The target is a recombinase from Flavobacteriaceae, possibly just one domain of it.

Target sequence: MAKKKTLKYWKNKIDKPFHEFIRRRDADNNTGYCNCVSCGKKVHFTETDAGHFIGRQHLITRYDERNVHAQCRKCNRFEYGRQYEYSIALGQELSQELLQKSKGVLKLTDPEWQEIFDEYKTKLQELKDKQNF

Starting binder sequence: DAQEIVERLEDYFREVIEANKDLLDDENADELKTILIYYILAFQKIVEANGNEELLEELLGNFQRDFQKFVKKIKKQ

This is the structural model for those sequences.
Amino acid sequence: MAKKKTLKYWKNKIDKPFHEFIRRRDADNNTGYCNCVSCGKKVHFTETDAGHFIGRQHLITRYDERNVHAQCRKCNRFEYGRQYEYSIALGQELSQELLQKSKGVLKLTDPEWQEIFDEYKTKLQELKDKQNF
Amino acid sequence: DAQEIVERLEDYFREVIEANKDLLDDENADELKTILIYYILAFQKIVEANGNEELLEELLGNFQRDFQKFVKKIKKQ
Repeated sequence: MAKKKTLKYWKNKIDKPFHEFIRRRDADNNTGYCNCVSCGKKVHFTETDAGHFIGRQHLITRYDERNVHAQCRKCNRFEYGRQYEYSIALGQELSQELLQKSKGVLKLTDPEWQEIFDEYKTKLQELKDKQNF
Repeated sequence: DAQEIVERLEDYFREVIEANKDLLDDENADELKTILIYYILAFQKIVEANGNEELLEELLGNFQRDFQKFVKKIKKQ
């Protein structure tokens, strides 16, 4: 019988493959370069963060792929996400949908969290297999 | 005009963040993003409708109040 894991355990386990998947998703499959979602700067995916539009504290949107895009470190770390420019990149309609979703509560069982981890572990490997860098 | 008001608000958001950046860590920076998004999206709706300056100034005042509450909260941690 498996012991119940903490939320911190699941976040630590899922974040790494999820963030790498996002950064690679936004990169050109041949060059590894992407454009920062908020400022448009061309940057190699290894020099980006997985920047969240809705803050990571909102669990229901933390792993929503629409909420997370490759973002250069200046925008994400030193300019604290540049949420205005980010909202323009997403468009008004999607930005509002994510804000409304973020008000919801997400409670998952350990098996459901495991499914999310397994999903992104698989999606990350499939993406790495397609990319030529 | 509405474009100048947008630029003024953007500059204000940046100034507020810069003035208080020493108080921010990864967790409370995420909380700040949520506060900013609420006000940014509310602001955009007013500009799209007619850019009413009185409503925009009221929104800015509400943001300042919510931001001050946020700063007071993180100083207690």

All structures and binding outcomes here are computed predictions, not experimental measurements.

## Mutant 1: L24F, K45G

Binder Leu24, in a loop, rests on target Tyr80, while Lys45 on helix 2 grazes target Gln92 and Gln96. The mutant is predicted to bind more weakly than the starting design, which remains the running best. No reliable pose emerges. Glycine may destabilize the helix, or phenylalanine may fit poorly.

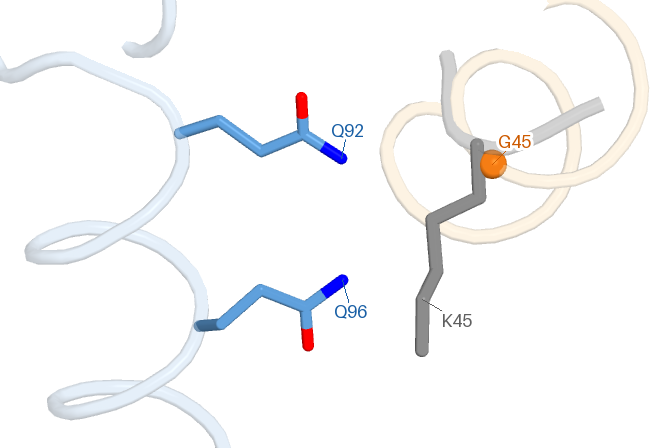
K45G near target Gln92 and Gln96, with the old side chain gray, the new residue orange and target residues blue. Throughout, dashed lines are the polar contacts of just the one model drawn; the text follows the consensus of the predictions, so the two can differ.

## Mutant 2: D26N, L41T

On helix 2, Asp26 just reaches target Arg56, and Leu41 lies against target Ser95, Gln96 and Leu99. Predicted affinity decreases, and both mutations are dropped. The binder's placement is uncertain. Removing a negative charge near arginine and shrinking a hydrophobic contact are both plausible costs.

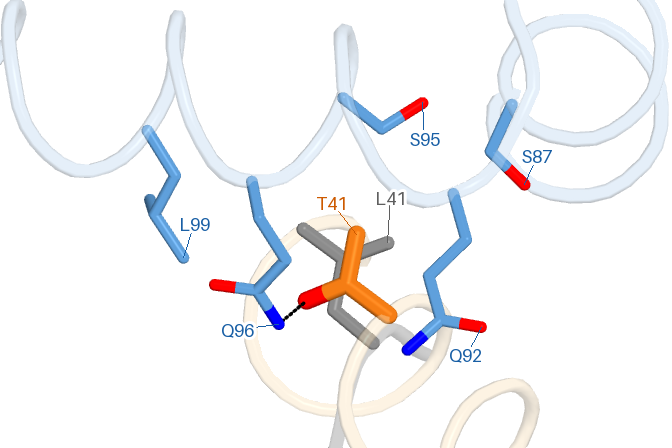
L41T with target Gln92, Ser95, Gln96 and Leu99.

## Mutant 3: D26E, T34I

Asp26 sits at the edge of target Arg56, and Thr34, also on helix 2, hydrogen-bonds to target His58. This mutant is predicted to bind much more tightly and becomes the running best.

Glu26 forms a salt bridge with Arg56 and a hydrogen bond to target Gln57. Ile34 gives up the hydrogen bond but nestles against target Ile54, His58 and Leu99. A longer acid and a nonpolar side chain each seem to suit their surroundings, though their shares cannot be separated. Binder Phe13 and Arg14 also meet target Tyr80 as Leu24 leaves it.

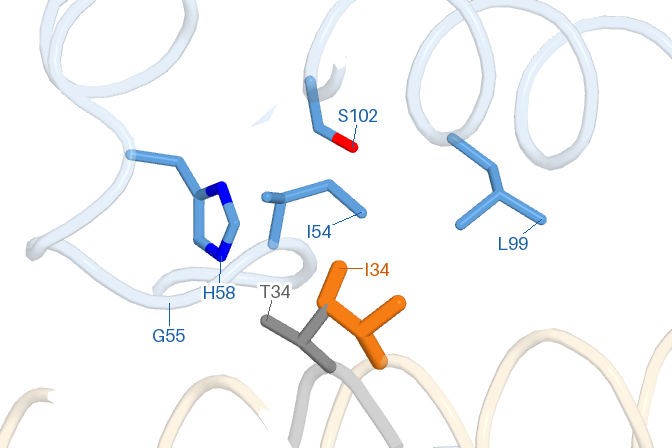
T34I with target Ile54, His58 and Leu99.

## Mutant 4: Q44I, G61A

Gln44 on helix 2 hydrogen-bonds to target Ser87 and touches target Tyr84 and Gln92. Gly61 on helix 3 has no lasting target contact. The pair is expected to hurt badly and is discarded. No dependable pose results. Isoleucine's side chain cannot hydrogen-bond to Ser87, which may matter, although Ala61 could also disturb the fold.

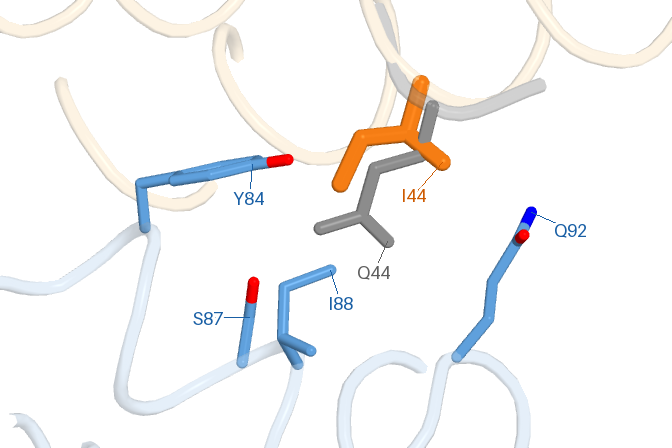
Q44I with target Tyr84, Ser87 and Gln92.

## Mutant 5: K33Q, I34Y

Lys33 on helix 2 leans on target Gln83, and Ile34 contacts target Ile54, His58 and Leu99. By the model, the mutant is much less likely to bind, so neither change is kept.

Gln33 hydrogen-bonds to target Gln57, and Tyr34 to His58 and target Ser102. However, the Ile54 contact disappears, as do binder Glu26's salt bridge and hydrogen bond. The bulky ring may shift the helix, costing more than the new bonds repay.

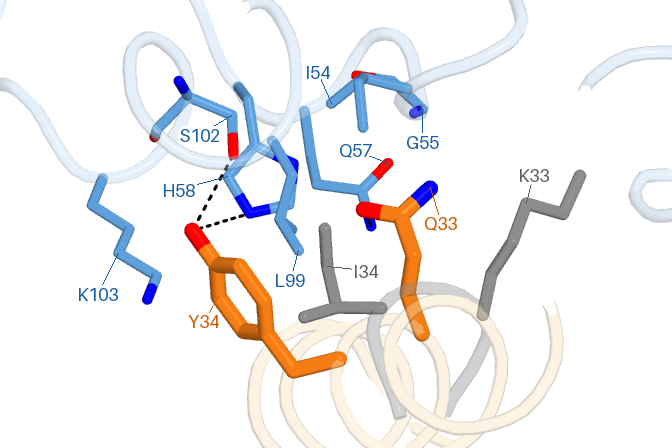
I34Y and K33Q with target Ile54, Gln57, His58, Leu99 and Ser102.

## Mutant 6: E10D, E31M

Glu10 on helix 1 touches target Arg82 and hydrogen-bonds to the backbone of target Gln83 and Tyr84, close to the like-charged target Glu85. Glu31 on helix 2 hydrogen-bonds to target His58. Predicted affinity falls sharply, and the running best stands.

Asp10 loses the backbone bonds, probably because it is too short, yet stays near Glu85. Met31 only brushes target Gln57, and binder Phe13 and Glu18 leave target Tyr80.

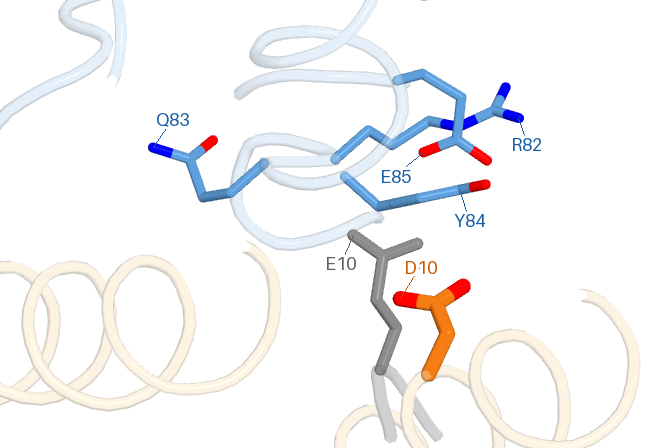
E10D with target Arg82, Gln83, Tyr84 and Glu85.

## Mutant 7: E27R, I40V

On helix 2, Glu27 skims target Gln57, while Ile40 sits against target Gln83 and Tyr84. The mutant is predicted to bind far more weakly and is set aside. The model cannot place it with confidence. Valine may leave a gap, and Arg27 adds positive charge near target Arg56.

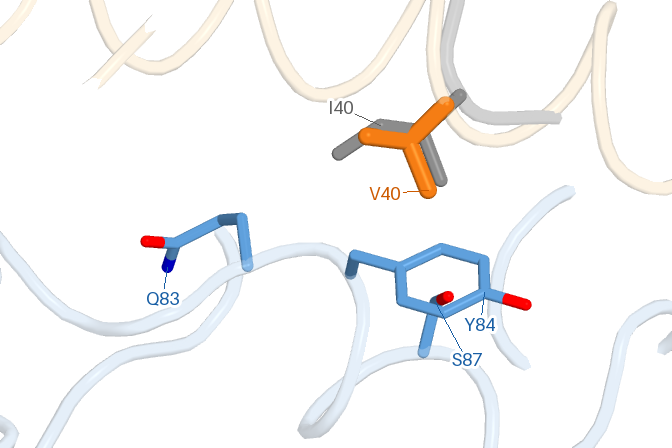
I40V with target Gln83 and Tyr84.

## Mutant 8: E26Q, L36V

Glu26 pairs with target Arg56 and hydrogen-bonds to target Gln57. Leu36 on helix 2 touches target Gln83. These mutations are expected to hurt greatly and are not retained. No trustworthy pose appears. Neutral glutamine cannot form the salt bridge, and valine is both shorter than leucine and less suited to a helix.

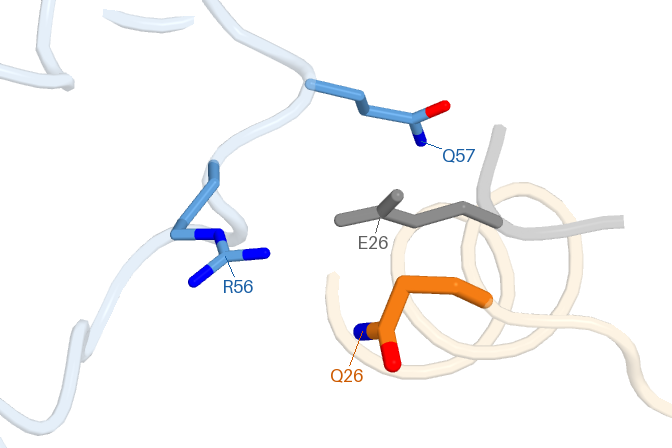
E26Q with target Arg56 and Gln57.

## Mutant 9: K33Q, F67A

Lys33 lies on target Gln83, and Phe67 on helix 3 makes no persistent target contact. Predicted affinity increases, making this the running best.

Gln33 now hydrogen-bonds to Gln83 and the backbone of target Tyr80, plausibly because an amide can both donate and accept hydrogen bonds. Ala67 stays off the interface, though it could act indirectly. K33Q also appeared in mutant 5, so Tyr34 becomes the likelier cause of that loss.

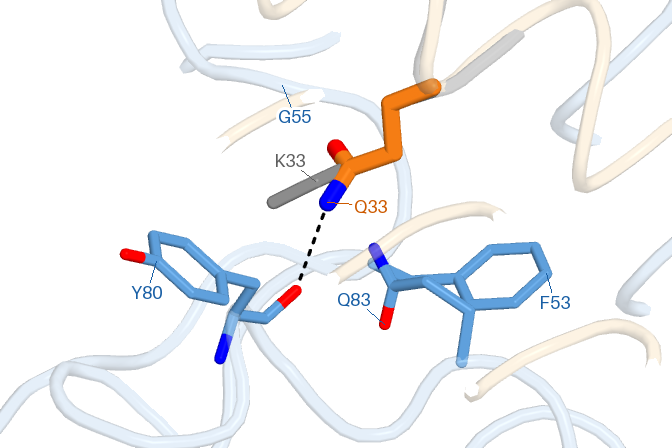
K33Q with target Tyr80 and Gln83.

## Mutant 10: E26K, L41E

Glu26 holds the salt bridge to target Arg56. Leu41 covers target Ser95, Gln96 and Leu99, and its backbone hydrogen-bonds to target Gln92. The model rates this mutant far less likely to bind, and it is dropped.

Lys26 puts a positive charge beside Arg56. Glu41 hydrogen-bonds to Ser95 but loses Leu99 and the Gln92 bond. Repulsion and lost hydrophobic contact may both contribute.

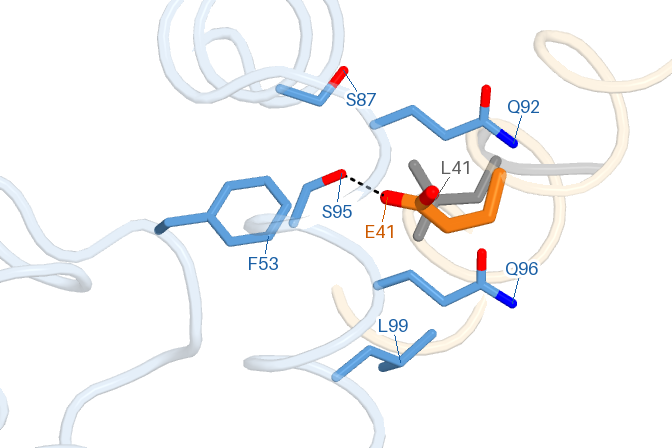
L41E with target Gln92, Ser95, Gln96 and Leu99.

## Mutant 11: L41I, E48I

Leu41 rests on target Ser95, Gln96 and Leu99, while Glu48, farther along helix 2, hardly reaches target Gln92. The mutant is predicted to bind more weakly, leaving the running best unchanged.

Ile41 keeps those side-chain contacts but lacks the backbone bond to Gln92, and Ile48 remains marginal. Branching nearer the backbone may alter the fit, though the contacts explain little.

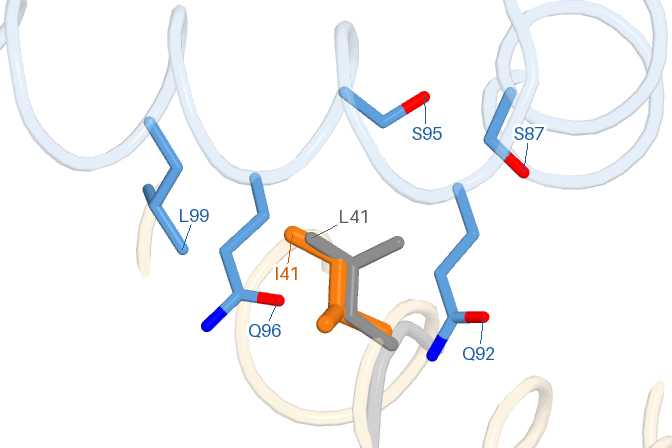
L41I with target Gln92, Ser95, Gln96 and Leu99.

## Mutant 12: I37Q, L41H

Ile37 on helix 2 fits against target Phe53, Gln83 and Leu99, and Leu41 shares the Leu99 contact a turn later. Predicted affinity drops steeply, so the pair is discarded. The pose is unresolved. Polar side chains probably suit the nonpolar surface of Phe53 and Leu99 poorly.

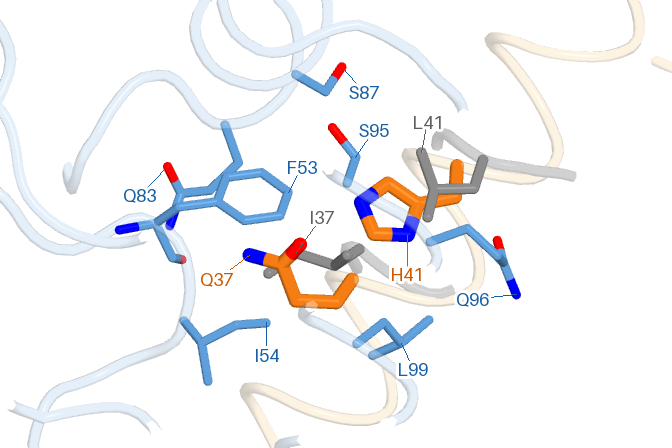
L41H and I37Q, overlaid on the earlier design's pose, with target Phe53, Gln83, Ser95, Gln96 and Leu99.

## Mutant 13: D30G, K45E

Asp30 on helix 2 lies by target Gly55 and hydrogen-bonds to the backbone of target Arg56 and Gln57. Lys45 grazes target Gln92. Predicted binding is about the same, and the mutations are not carried forward.

Gly30 bonds to Gln57 through its own backbone, Glu45 to target Gln96, and binder Glu31 to target His58. Binder Glu26 lets go of Gln57. The gains and losses may roughly cancel.

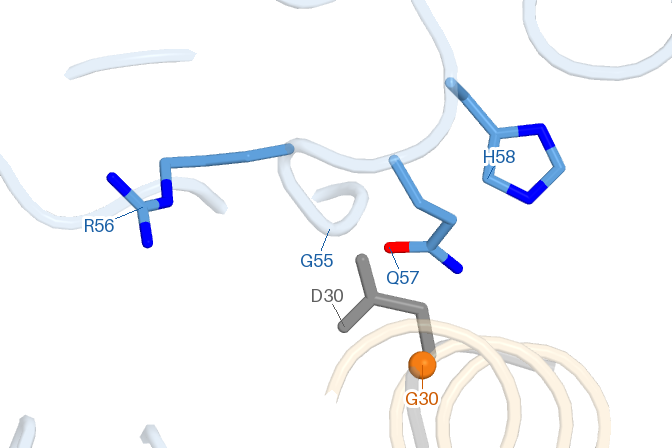
D30G with target Gly55, Arg56, Gln57 and His58.

## Mutant 14: L41K, E48G

Leu41 contacts target Ser95, Gln96 and Leu99, and Glu48 is at the fringe of target Gln92. The mutant is predicted to bind much more weakly and is not kept. No convincing pose is found. Lysine would bring a charge toward nonpolar Leu99, and glycine may loosen helix 2.

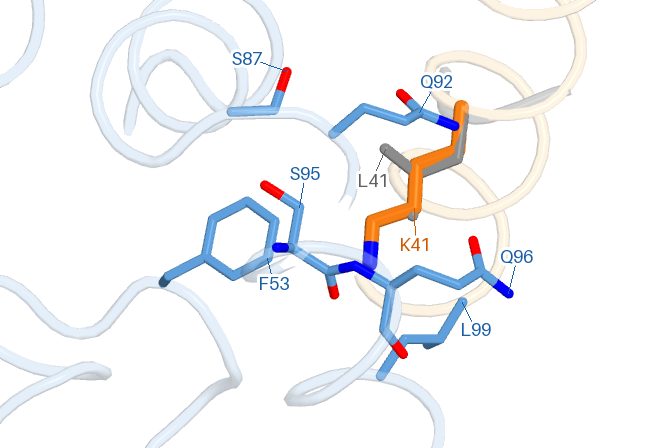
L41K, overlaid on the earlier design's pose, with target Gln92, Ser95, Gln96 and Leu99.

## Mutant 15: Q33L, I40T

Gln33 hydrogen-bonds to target Gln83 and the backbone of target Tyr80, while Ile40 presses on Gln83 and target Tyr84. The changes are expected to hurt substantially, and the running best holds. The model settles on no clear pose. Leucine cannot make those hydrogen bonds, and threonine, like valine earlier, may be too small at position 40.

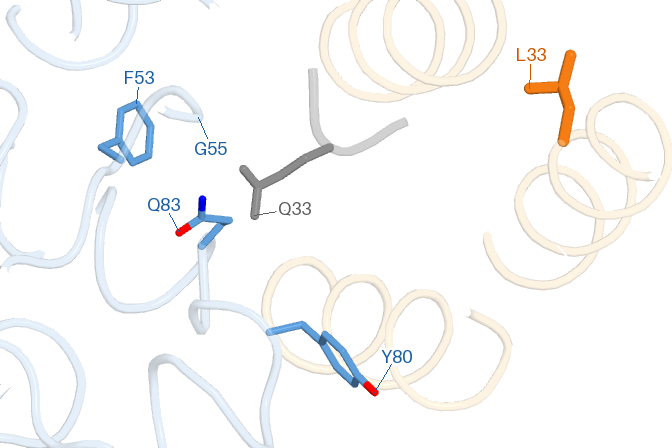
Q33L, overlaid on the earlier design's pose, with target Tyr80 and Gln83.

## Mutant 16: E10Q, E18I

Glu10 bonds to the backbone of target Gln83 and Tyr84 but sits near negatively charged target Glu85. Glu18, also on helix 1, hydrogen-bonds to and rests on target Tyr80. The mutant is predicted to bind more tightly and becomes the running best.

Gln10 keeps the backbone bonds and adds a hydrogen bond to Glu85. Unlike aspartate, it preserves reach while removing the likely repulsion. Ile18 loses its hydrogen bond but still lies on Tyr80, and may share the credit.

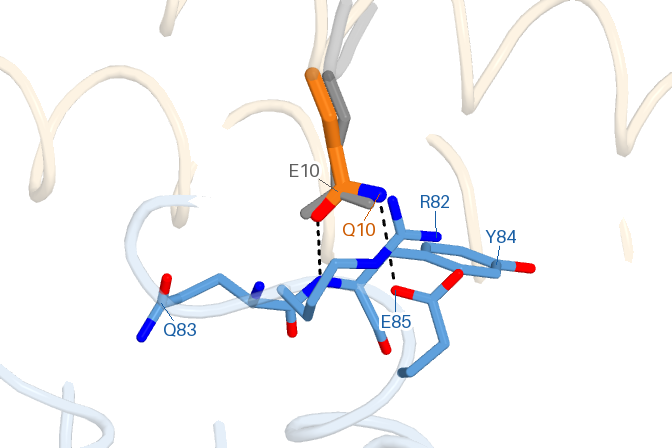
E10Q with target Arg82, Gln83, Tyr84 and Glu85.

## The final design

Mutant 16 is the overall best, carrying E10Q, E18I, D26E, K33Q, T34I and F67A. It has a confidently modelled interface and is predicted to bind far more tightly than the starting design.

Final binder sequence: DAQEIVERLQDYFREVIIANKDLLDEENADELQIILIYYILAFQKIVEANGNEELLEELLGNFQRDAQKFVKKIKKQ

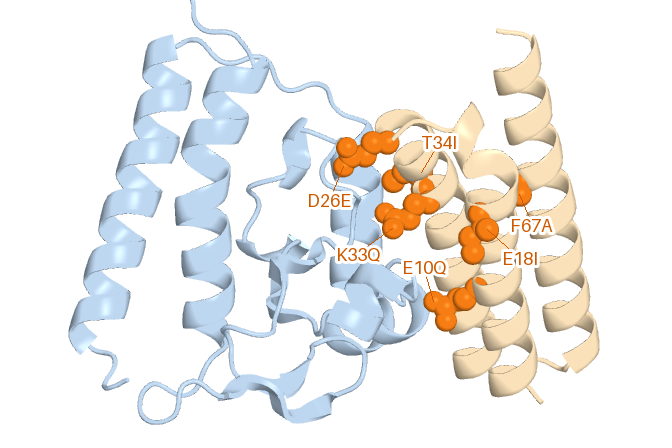
The final complex, with the target pale blue, the binder pale orange and side chains that differ from the start as orange spheres.

## What the target wants

Because mutations came in pairs, individual preferences are inferences. The predictions favor a hydrophobic stripe on binder helix 2: Ile34 and Ile37 against target Ile54, Phe53 and Leu99, Ile40 against target Tyr84, and Leu41 beside target Ser95 and Gln96. Around it they favor well-matched polar groups: Glu26 for target Arg56, Gln33 for target Gln83, and Gln44 for target Ser87. On helix 1, they favor neutral Gln10 beside target Glu85, with Ile17 and Ile18 on target Tyr80.

They argue against a neutral or positive residue at binder position 26, aspartate at 10, tyrosine at 34, smaller side chains at 40, polar or charged ones at 37 and 41, and nonpolar ones at 33 and 44. Even isoleucine at 41 accompanies weaker predicted binding, so leucine is the safest choice there.